User: The target is a glutaredoxin domain-containing protein from Lophotrochozoa, possibly just one domain of it.

Target sequence: MASAIPFVDYKIKQRKVLLFSKTFSPESSMVKSILSQYSLSDKDYEIVEIEKRQDCVQIENYFQFLCLDDSRAVPQLFIDGHYIGGAKQINLLQKSGELKRILKEAHALD

Starting antibody Fv, with each chain numbered sequentially: VH: QVQLVQSGAEVKKPGSSVKVSCKASGYTLADYVMHWVRQAPGQGLEWIGYILTLFDMIEYNQKFKDKATITADESTNTAYMELSSLRSEDTAVYYCARMDEYDDYWGQGTLVTVSS VL: DIQMTQSPSTLSASVGDRVTITCSASSSEGALHWYQQKPGKAPKLLIYTASNLQSGVPARFSGSGSGTEFTLTISSLQPDDFATYYCHQVSPNQYTFGQGTKVEVK

Co-folded model of the target and the binder:
């Protein structure tokens, strides 16, 4: 519980674009495909695969404590330290063009 | 309450087709992966494929690629699986399921019997 | 393609026995789940992601393993535990069940 909070908070601060994911999740896979369209640099973009971590359940519990608006633990996307959403919200933002705008504002795109 | 309710049992002749329905209630079907799984009498479980309507994504087990067609109707919150060119080996109970990780919601199963 | 080898295929046991079922996967990608199935019923999830008990599953069930080798253990078999058990490896485009292990009365 307590060890997961510092880790999650650190990762959110460390990267312009941070995706929490599980490798087996179809929803996470589709969000990775969406994000791959932007050719984000490795210094700006990190994927954290949580399913094989010893603290996976604690990370999931922290997402629930944060009241993230998704019944699934992953995917969870953060940009410039702000919560963006899970699979459904990311899909909506992509279709509307709003995801590109958010990435530009965070200077993750040129 | 999440529920998956499937259509009733079917008896079919070889060479015909069948369409099994799976009506979801208690959640929006389009937002979650819906799997189809079969079990022949006395045999193990076989994954057929899934649909994730949110991303227009359909995946099949290669074994069933030319046998099964998976669709969904968002307006009725119902998933479908159609089996074509039925053979006696297709006799099985067919399940729809939302079973990714800690999801554990299964339909009651639909027996499809293929006999002449 | 993910291939699953589950053993044993059939296991005879008595109430109170410690039961161990193993599952070997051809790939370490994805997640491993365990299901229980009784005749005439849909499968029921017991263990998700190798070692996490599903809500409502008795503590006598446990899962362990990582990579390609996984184990389901029932520490003290109860009458309700005579059933068929399946391991299930999942990835975004492949969902593979093991062949099953039938646990039956000795």
């Amino acid at each position: 519980m307590a060890s997961a909070i510092p880790f999650v908070d650190y990762k959110i601060k460390q990267r312009k674009v941070l995706l929490f994911s599980k490798t087996f999740s179809p929803e996470s896979s589709m969000v990775k495909s969406i994000l791959s369209q932007y050719s984000l640099s490795d210094k700006d973009y990190e994927i954290v695969e949580i399913e094989k971590r010893q603290d996976c359940v604690q990370i999931e519990n922290y997402f629930q404590f944060l009241c993230l608006d998704d019944s699934r633990a992953v995917p969870q996307l953060f940009i410039d330290g702000h919560y963006i959403g899970g699979a459904k919200q990311i899909n909506l933002l992509q279709k509307s063009g709003e995801l590109k705008r958010i990435l530009k504002e965070a200077h993750a795109l040129d | 309450q999440v529920q998956l309710v499937q259509s009733g049992a079917e008896v079919k002749k070889p060479g015909s087709s069948v369409k099994v329905s799976c009506k979801a209630s208690g959640y929006t079907l389009a937002d979650y992966v819906m799997h189809w799984v079969r079990q022949a009498p006395g045999q193990g479980l076989e994954w057929i494929g899934y649909i994730l309507t949110l991303f227009d994504m359909i995946e099949y087990n290669q074994k069933f690629k030319d046998k099964a067609t998976i669709t969904a109707d968002e307006s009725t919150n119902t998933a479908y699986m159609e089996l074509s060119s039925l053979r006696s080996e297709d006799t099985a109970v067919y399940y729809c399921a939302r079973m990714d990780e800690y999801d554990d919601y299964w339909g009651q199963g639909t027996l499809v019997t293929v006999s002449s | 393609d993910i291939q699953m080898t589950q053993s044993p295929s059939t296991l005879s046991a008595s109430v109170g026995d410690r039961v161990t079922i193993t599952c070997s996967a051809s790939s370490s990608e994805g997640a491993l789940h365990w299901y229980q199935q009784k005749p005439g019923k849909a499968p029921k999830l017991l263990i998700y992601t190798a070692s996490n008990l599903q809500s409502g599953v008795p503590a006598r069930f446990s899962g362990s393993g990582s990579g390609t080798e996984f184990t389901l253990t029932i520490s003290s078999l109860q009458p309700d535990d005579f059933a068929t058990y399946y391991c299930h490896q999942v990835s975004p485009n492949q969902y593979t069940f093991g062949q099953g292990t039938k646990v039956e009365v000795k």

Advisor: All structures and effects on binding discussed here are computed estimates that have not been tested by experiment.

User: What does heavy-chain V33→L do, in CDR-H1?

Advisor: It gives a predicted gain. Valine rests against P26, in a target helix, and leucine keeps that same partner. A proline ring offers a nonpolar surface, and the longer leucine may cover it more fully. This variant becomes the running best.

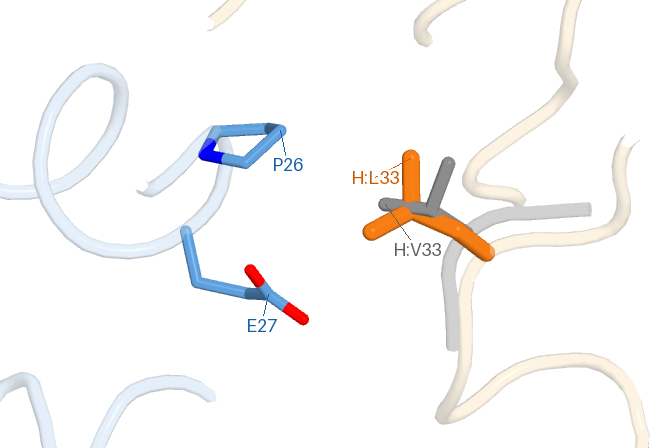
Heavy-chain V33→L beside target P26 and E27, with the old side chain gray, the new one orange and target residues blue. In every panel, a dashed line is a polar contact in that particular model; the text follows the consensus of the predictions, so the two can differ.

User: What about light-chain P92→Y, in CDR-L3?

Advisor: The result is a predicted loss, so proline stays. Proline lies against target F24 and S29. Tyrosine still touches S29, but meets F24 through a backbone-to-backbone hydrogen bond, while heavy-chain L54 loses contact with target N91. The new bond apparently does not make up for proline's fit against F24 or the stiffness it gives the loop.

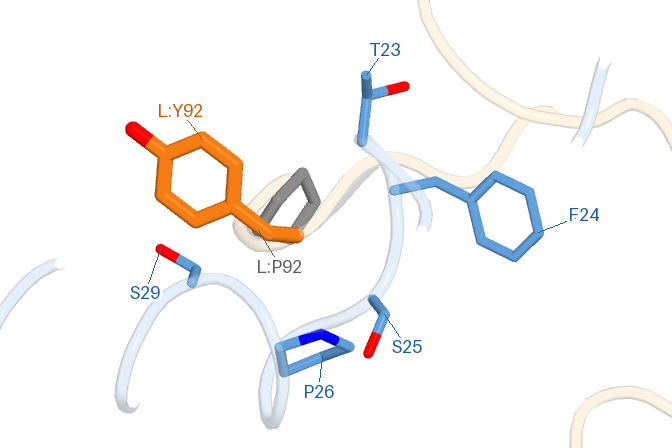
Light-chain P92→Y with target T23, F24, S25, P26 and S29.

User: And light-chain V90→P, in the same loop?

Advisor: That brings a large predicted loss and is discarded. Valine sits against the aromatic ring of target F24. With proline, the complex cannot be modeled reliably, so its contacts are unknown. Proline restricts the backbone and removes an amide hydrogen, which could distort CDR-L3.

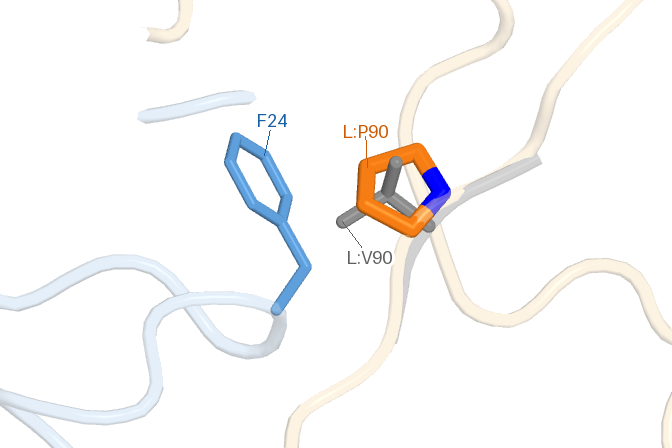
Light-chain V90→P with target F24.

User: How does heavy-chain Y32→Q fare?

Advisor: Predicted binding is essentially unchanged. The CDR-H1 tyrosine leans on R72 in a target loop, whereas glutamine hydrogen-bonds to it. Elsewhere, heavy-chain E101 loses some contact with target K22 but also moves clear of the similarly charged E60. Arginine can pair with an aromatic face or a polar amide, and the exchange seems even. The running best keeps tyrosine.

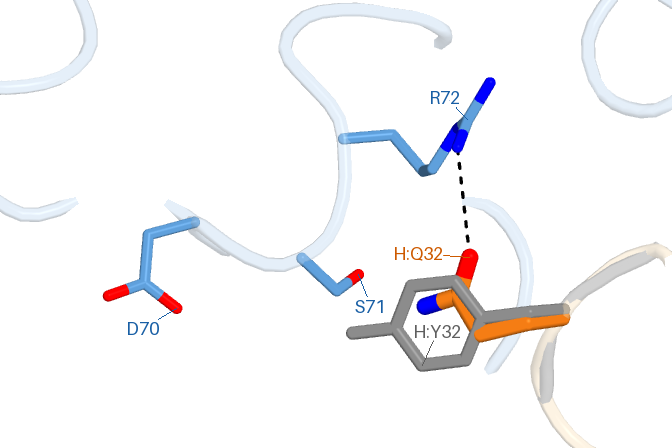
Heavy-chain Y32→Q with target D70, S71 and R72.

User: What happens with its neighbor, heavy-chain D31→P?

Advisor: A loss is predicted, and aspartate is retained. It lies against target K88 and forms a salt bridge with it, while its backbone hydrogen-bonds to target R72. Proline keeps only the backbone bond. Heavy-chain F55 picks up K88, but heavy-chain L54 lets go of target A87 and N91, hydrogen bond included. Both the missing charge pair and that disturbance probably contribute.

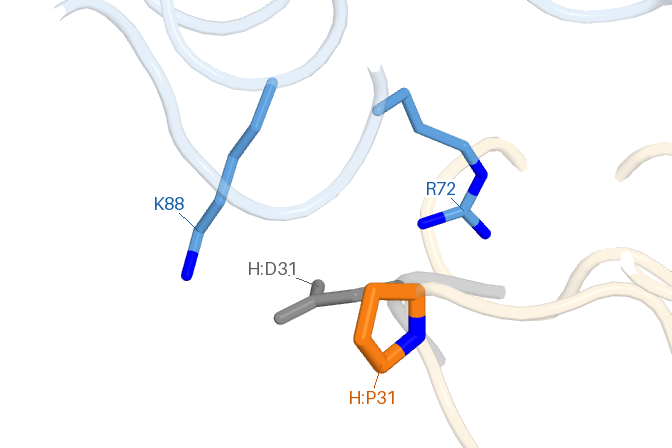
Heavy-chain D31→P with target R72 and K88.

User: What does heavy-chain F55→T do, in CDR-H2?

Advisor: It comes out about level in the predictions, so phenylalanine stays. The ring spans target M30, I34, A87 and N91, a largely nonpolar helical patch, and threonine reaches all but I34. Heavy-chain D31 and L54 shed some contact too. In return, heavy-chain D56 forms a salt bridge with target K95, and light-chain P92 and Y95 meet target S25 and P26, respectively. These additions may offset the smaller side chain.

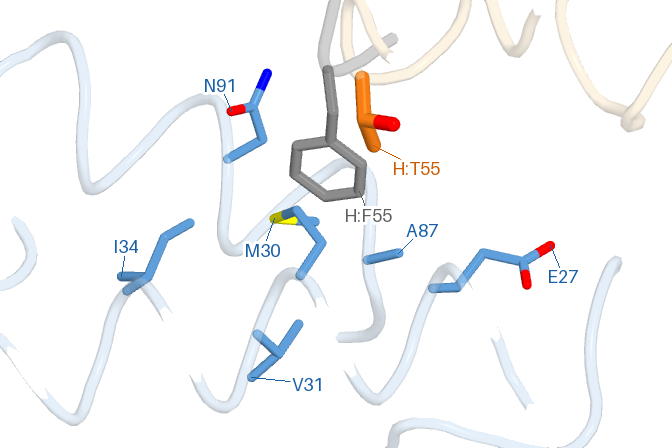
Heavy-chain F55→T with target E27, M30, V31, I34, A87 and N91.

User: And light-chain S91→T?

Advisor: This variant shows a predicted gain and becomes the running best, now with heavy-chain L33 and light-chain T91. Serine and threonine both only graze target F24, and heavy-chain L54 loses some contact with target N91, so the contacts do not explain the gain. Threonine's branched side chain might steady CDR-L3.

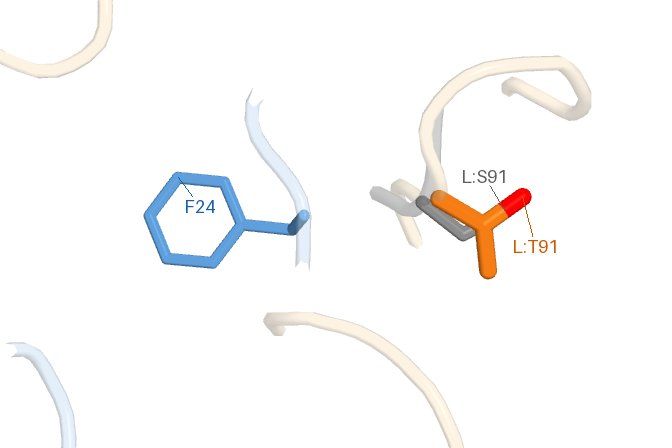
Light-chain S91→T with target F24.

User: What about light-chain A31→L, in CDR-L1?

Advisor: The predicted loss is large, and alanine remains. Its methyl group touches target F24, and leucine touches the same residue without finding another partner. Although leucine suits an aromatic ring chemically, there may be too little room for it here.

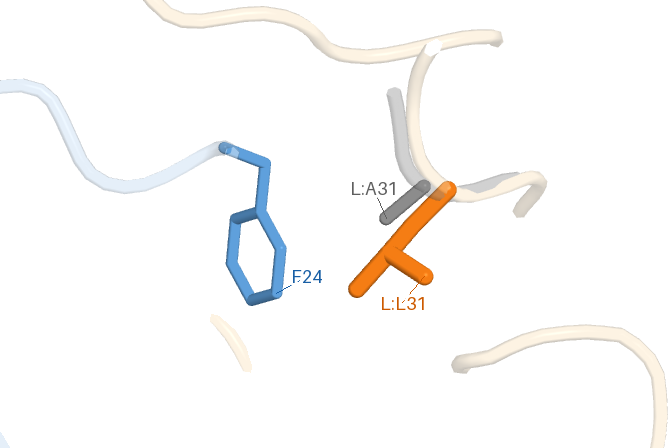
Light-chain A31→L with target F24.

User: How does heavy-chain E101→Y turn out, in CDR-H3?

Advisor: It is set aside with a large predicted loss. Glutamate lies against target K22 and F24 and forms a salt bridge with K22, despite being near the negative E60. Tyrosine holds no lasting contact with the target, and neighboring heavy-chain Y102 loses its hydrogen bonds to K22 and E60. The acid seems to anchor this loop, which outweighs any repulsion from E60.

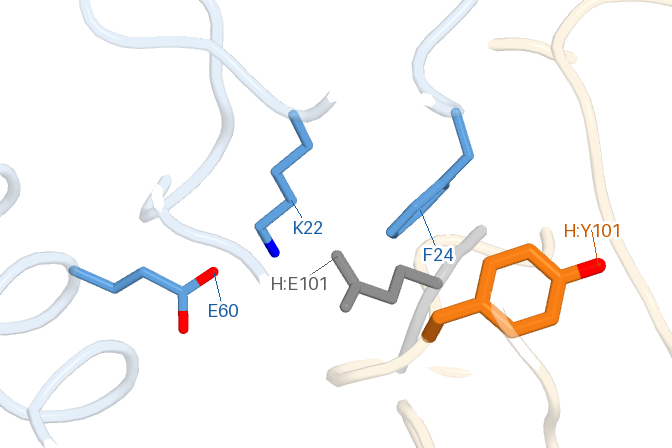
Heavy-chain E101→Y with target K22, F24 and E60.

User: What does light-chain A31→F do?

Advisor: It causes a large predicted loss, leaving the running best as it is. Where alanine touches only target F24, phenylalanine also reaches E51 and K52. Touching more residues need not help: as with leucine, the bulk may crowd F24, and this nonpolar ring also ends up beside charged groups.

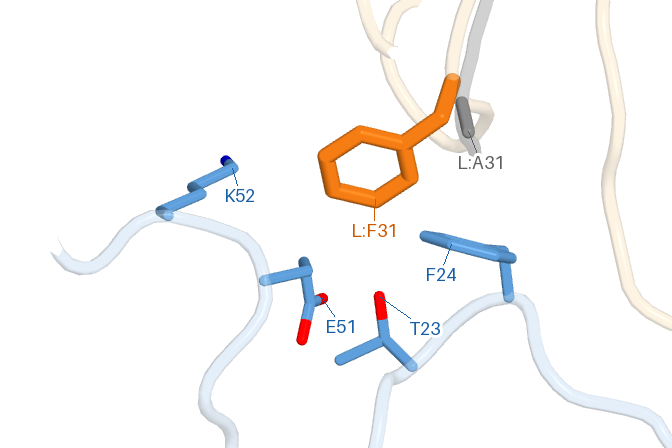
Light-chain A31→F with target T23, F24, E51 and K52.

User: And heavy-chain M57→L, in CDR-H2?

Advisor: Here the models give a predicted gain, and the substitution joins the running best. Methionine touches target P26 and M30, while leucine touches only M30. Nearby, heavy-chain L54 recovers its fit against target N91, and heavy-chain F55 reaches target I34 again. The shorter, less flexible leucine may let the whole loop settle better on these helices.

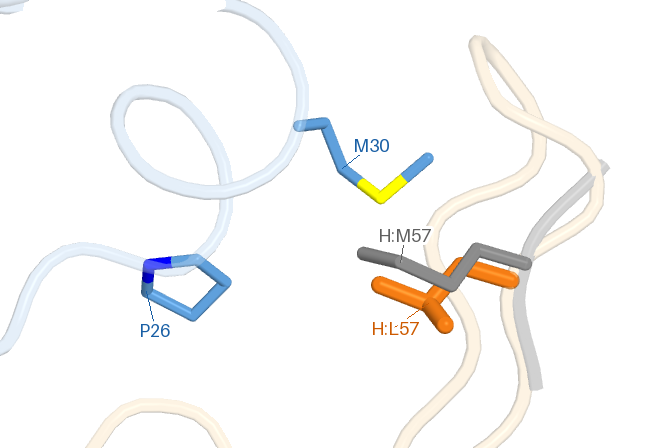
Heavy-chain M57→L with target P26 and M30.

User: What comes of heavy-chain L54→H?

Advisor: A large predicted loss follows, so leucine is kept. It nestles against target A87, K88 and N91, with its backbone hydrogen-bonded to N91. Histidine instead touches K88 and L92 and hydrogen-bonds to the K88 backbone. Heavy-chain F55 trades target I34 for K88, and light-chain P92 adds target S25. The flat, polar ring seems to seat the loop differently, at the expense of A87 and N91.

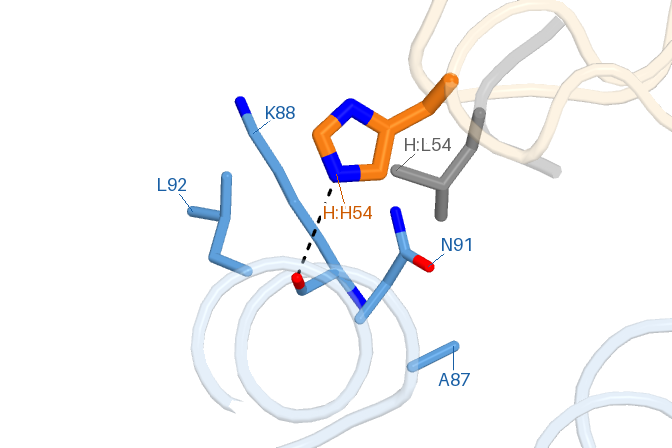
Heavy-chain L54→H with target A87, K88, N91 and L92.

User: How about heavy-chain F55→P?

Advisor: Proline gives a predicted loss and is not carried forward. Like threonine, it keeps target M30, A87 and N91 but misses I34. Heavy-chain L52 and L57 and light-chain P92 add contacts, but heavy-chain D31 fits less closely against target K88, and heavy-chain L54 loses target A87 and its hydrogen bond to N91. That bond survives with threonine, so proline's backbone constraint may be the problem.

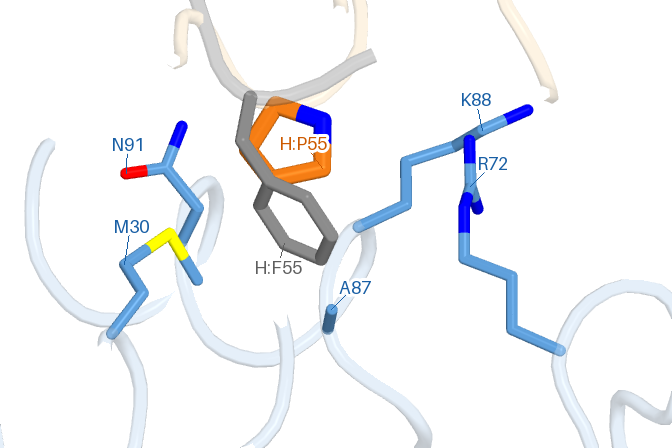
Heavy-chain F55→P with target M30, R72, A87, K88 and N91, the old binder laid onto the new pose.

User: What does heavy-chain L54→V do?

Advisor: The prediction is a large loss, and leucine stays. Valine holds on to target K88 alone, giving up A87 and N91 along with the backbone hydrogen bond. Heavy-chain F55 also slips off target I34. Valine is nonpolar but shorter than leucine, so together with histidine it suggests that this site needs leucine's particular reach and shape.

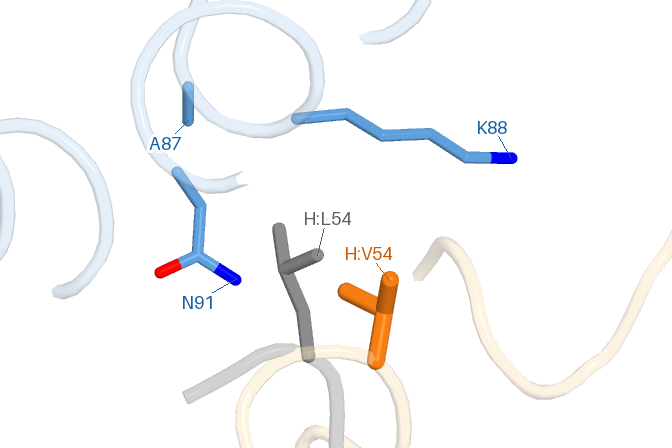
Heavy-chain L54→V with target A87, K88 and N91.

User: And light-chain A31→H?

Advisor: This variant is dropped after a large predicted loss. Histidine extends beyond alanine's partner, target F24, to E51 and K52. Heavy-chain L52 gains contact with target E27, but heavy-chain L54 and F55 loosen from target N91 and I34, respectively. Aliphatic, aromatic and polar replacements all fare poorly here, which points to size as the likely limit.

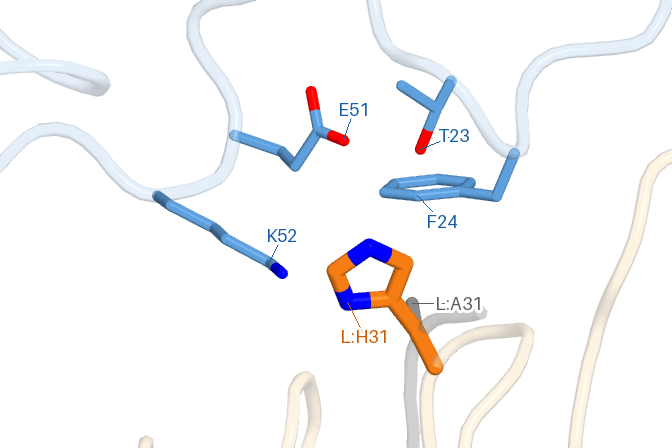
Light-chain A31→H with target T23, F24, E51 and K52.

User: What happens with heavy-chain F55→L?

Advisor: It amounts to a predicted loss, so the running best keeps phenylalanine. Leucine retains target M30, A87 and N91 and swaps I34 for E27. The salt bridge from heavy-chain D56 to target K95 appears, among other additions, but heavy-chain D31 loses target K88 entirely, and heavy-chain L54 loses target A87.

Missing I34 is unlikely to be the whole reason, since threonine misses it too and comes out level, albeit in an earlier running best. Threonine preserves both the D31 salt bridge and the L54 hydrogen bond, whereas leucine and proline each break one.

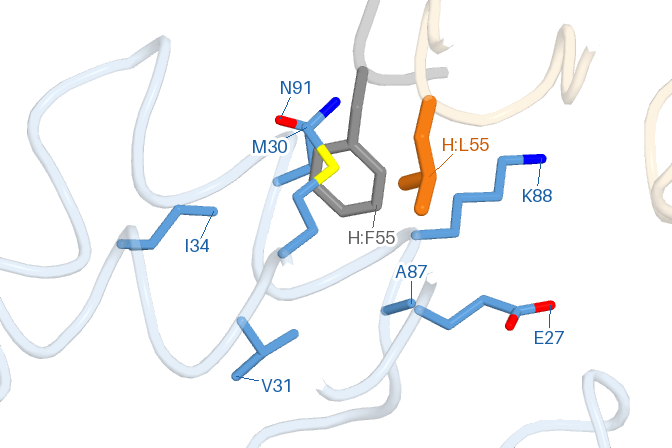
Heavy-chain F55→L with target E27, M30, V31, I34, A87, K88 and N91.

User: What about heavy-chain L52→N, also in CDR-H2?

Advisor: Asparagine produces a large predicted loss and is not adopted. Leucine only brushes target E27, and asparagine has no persistent target partner. Heavy-chain F55 and Y102 pick up target K88 and A73, respectively, but F55 loses I34, and heavy-chain L54 loses its close fit against A87 and N91. Leucine may matter mainly as nonpolar support for the loop.

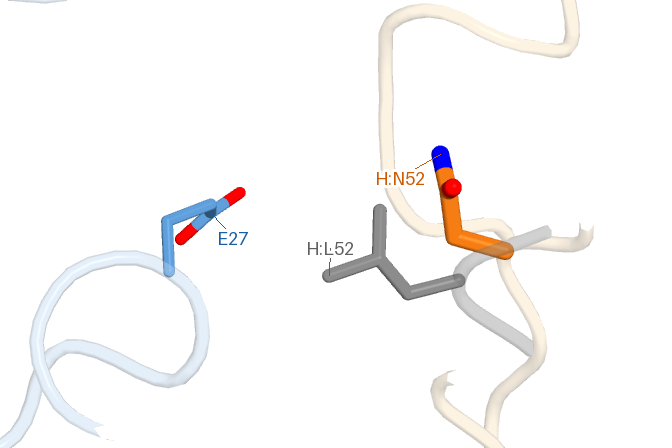
Heavy-chain L52→N with target E27.

User: Which design is best overall?

Advisor: It is the variant combining heavy-chain V33→L and M57→L with light-chain S91→T. It shows a large predicted gain over the start, and its interface is modeled with confidence.

Its sequence is: VH: QVQLVQSGAEVKKPGSSVKVSCKASGYTLADYLMHWVRQAPGQGLEWIGYILTLFDLIEYNQKFKDKATITADESTNTAYMELSSLRSEDTAVYYCARMDEYDDYWGQGTLVTVSS VL: DIQMTQSPSTLSASVGDRVTITCSASSSEGALHWYQQKPGKAPKLLIYTASNLQSGVPARFSGSGSGTEFTLTISSLQPDDFATYYCHQVTPNQYTFGQGTKVEVK

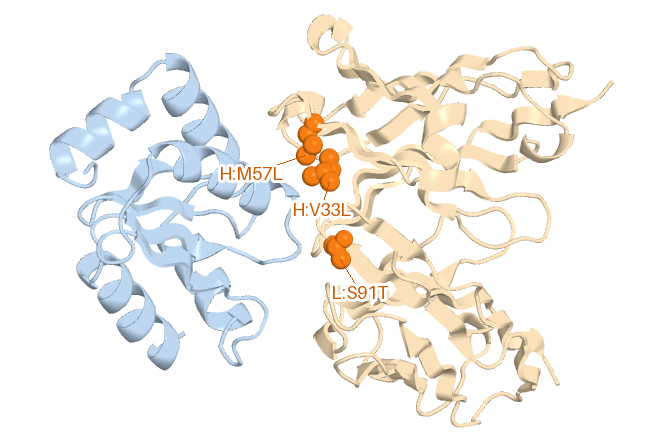
The whole final complex, with the target pale blue, the binder pale orange and side chains that differ from the start as orange spheres.

User: What does this target want from a binder?

Advisor: The predictions favor well-fitted nonpolar side chains on its helices. Heavy-chain L33 and Y50 cover target P26, and heavy-chain L57 meets M30. Heavy-chain L54 fits target A87, K88 and N91, hydrogen-bonding to N91 through its backbone, with heavy-chain L52 as likely support. Heavy-chain F55 spans target M30, I34, A87 and N91, though threonine comes out level there in an earlier running best.

They also favor acids facing the target's basic residues: heavy-chain D31 with K88, D100 with R72, and E101 with K22. Heavy-chain Y102 adds hydrogen bonds to target K22 and E60. Around target F24, the preference is for compact light-chain residues, namely A31, V90 and P92, with threonine at position 91.

The changes to avoid, by these predictions, are added bulk at light-chain 31 or 92, removal of the acid at heavy-chain 31 or 101, and replacement of leucine at heavy-chain 52 or 54. New prolines at light-chain 90 and heavy-chain 31 or 55 are also disfavored. The predicted gains all come from conservative substitutions that leave the main anchors in place.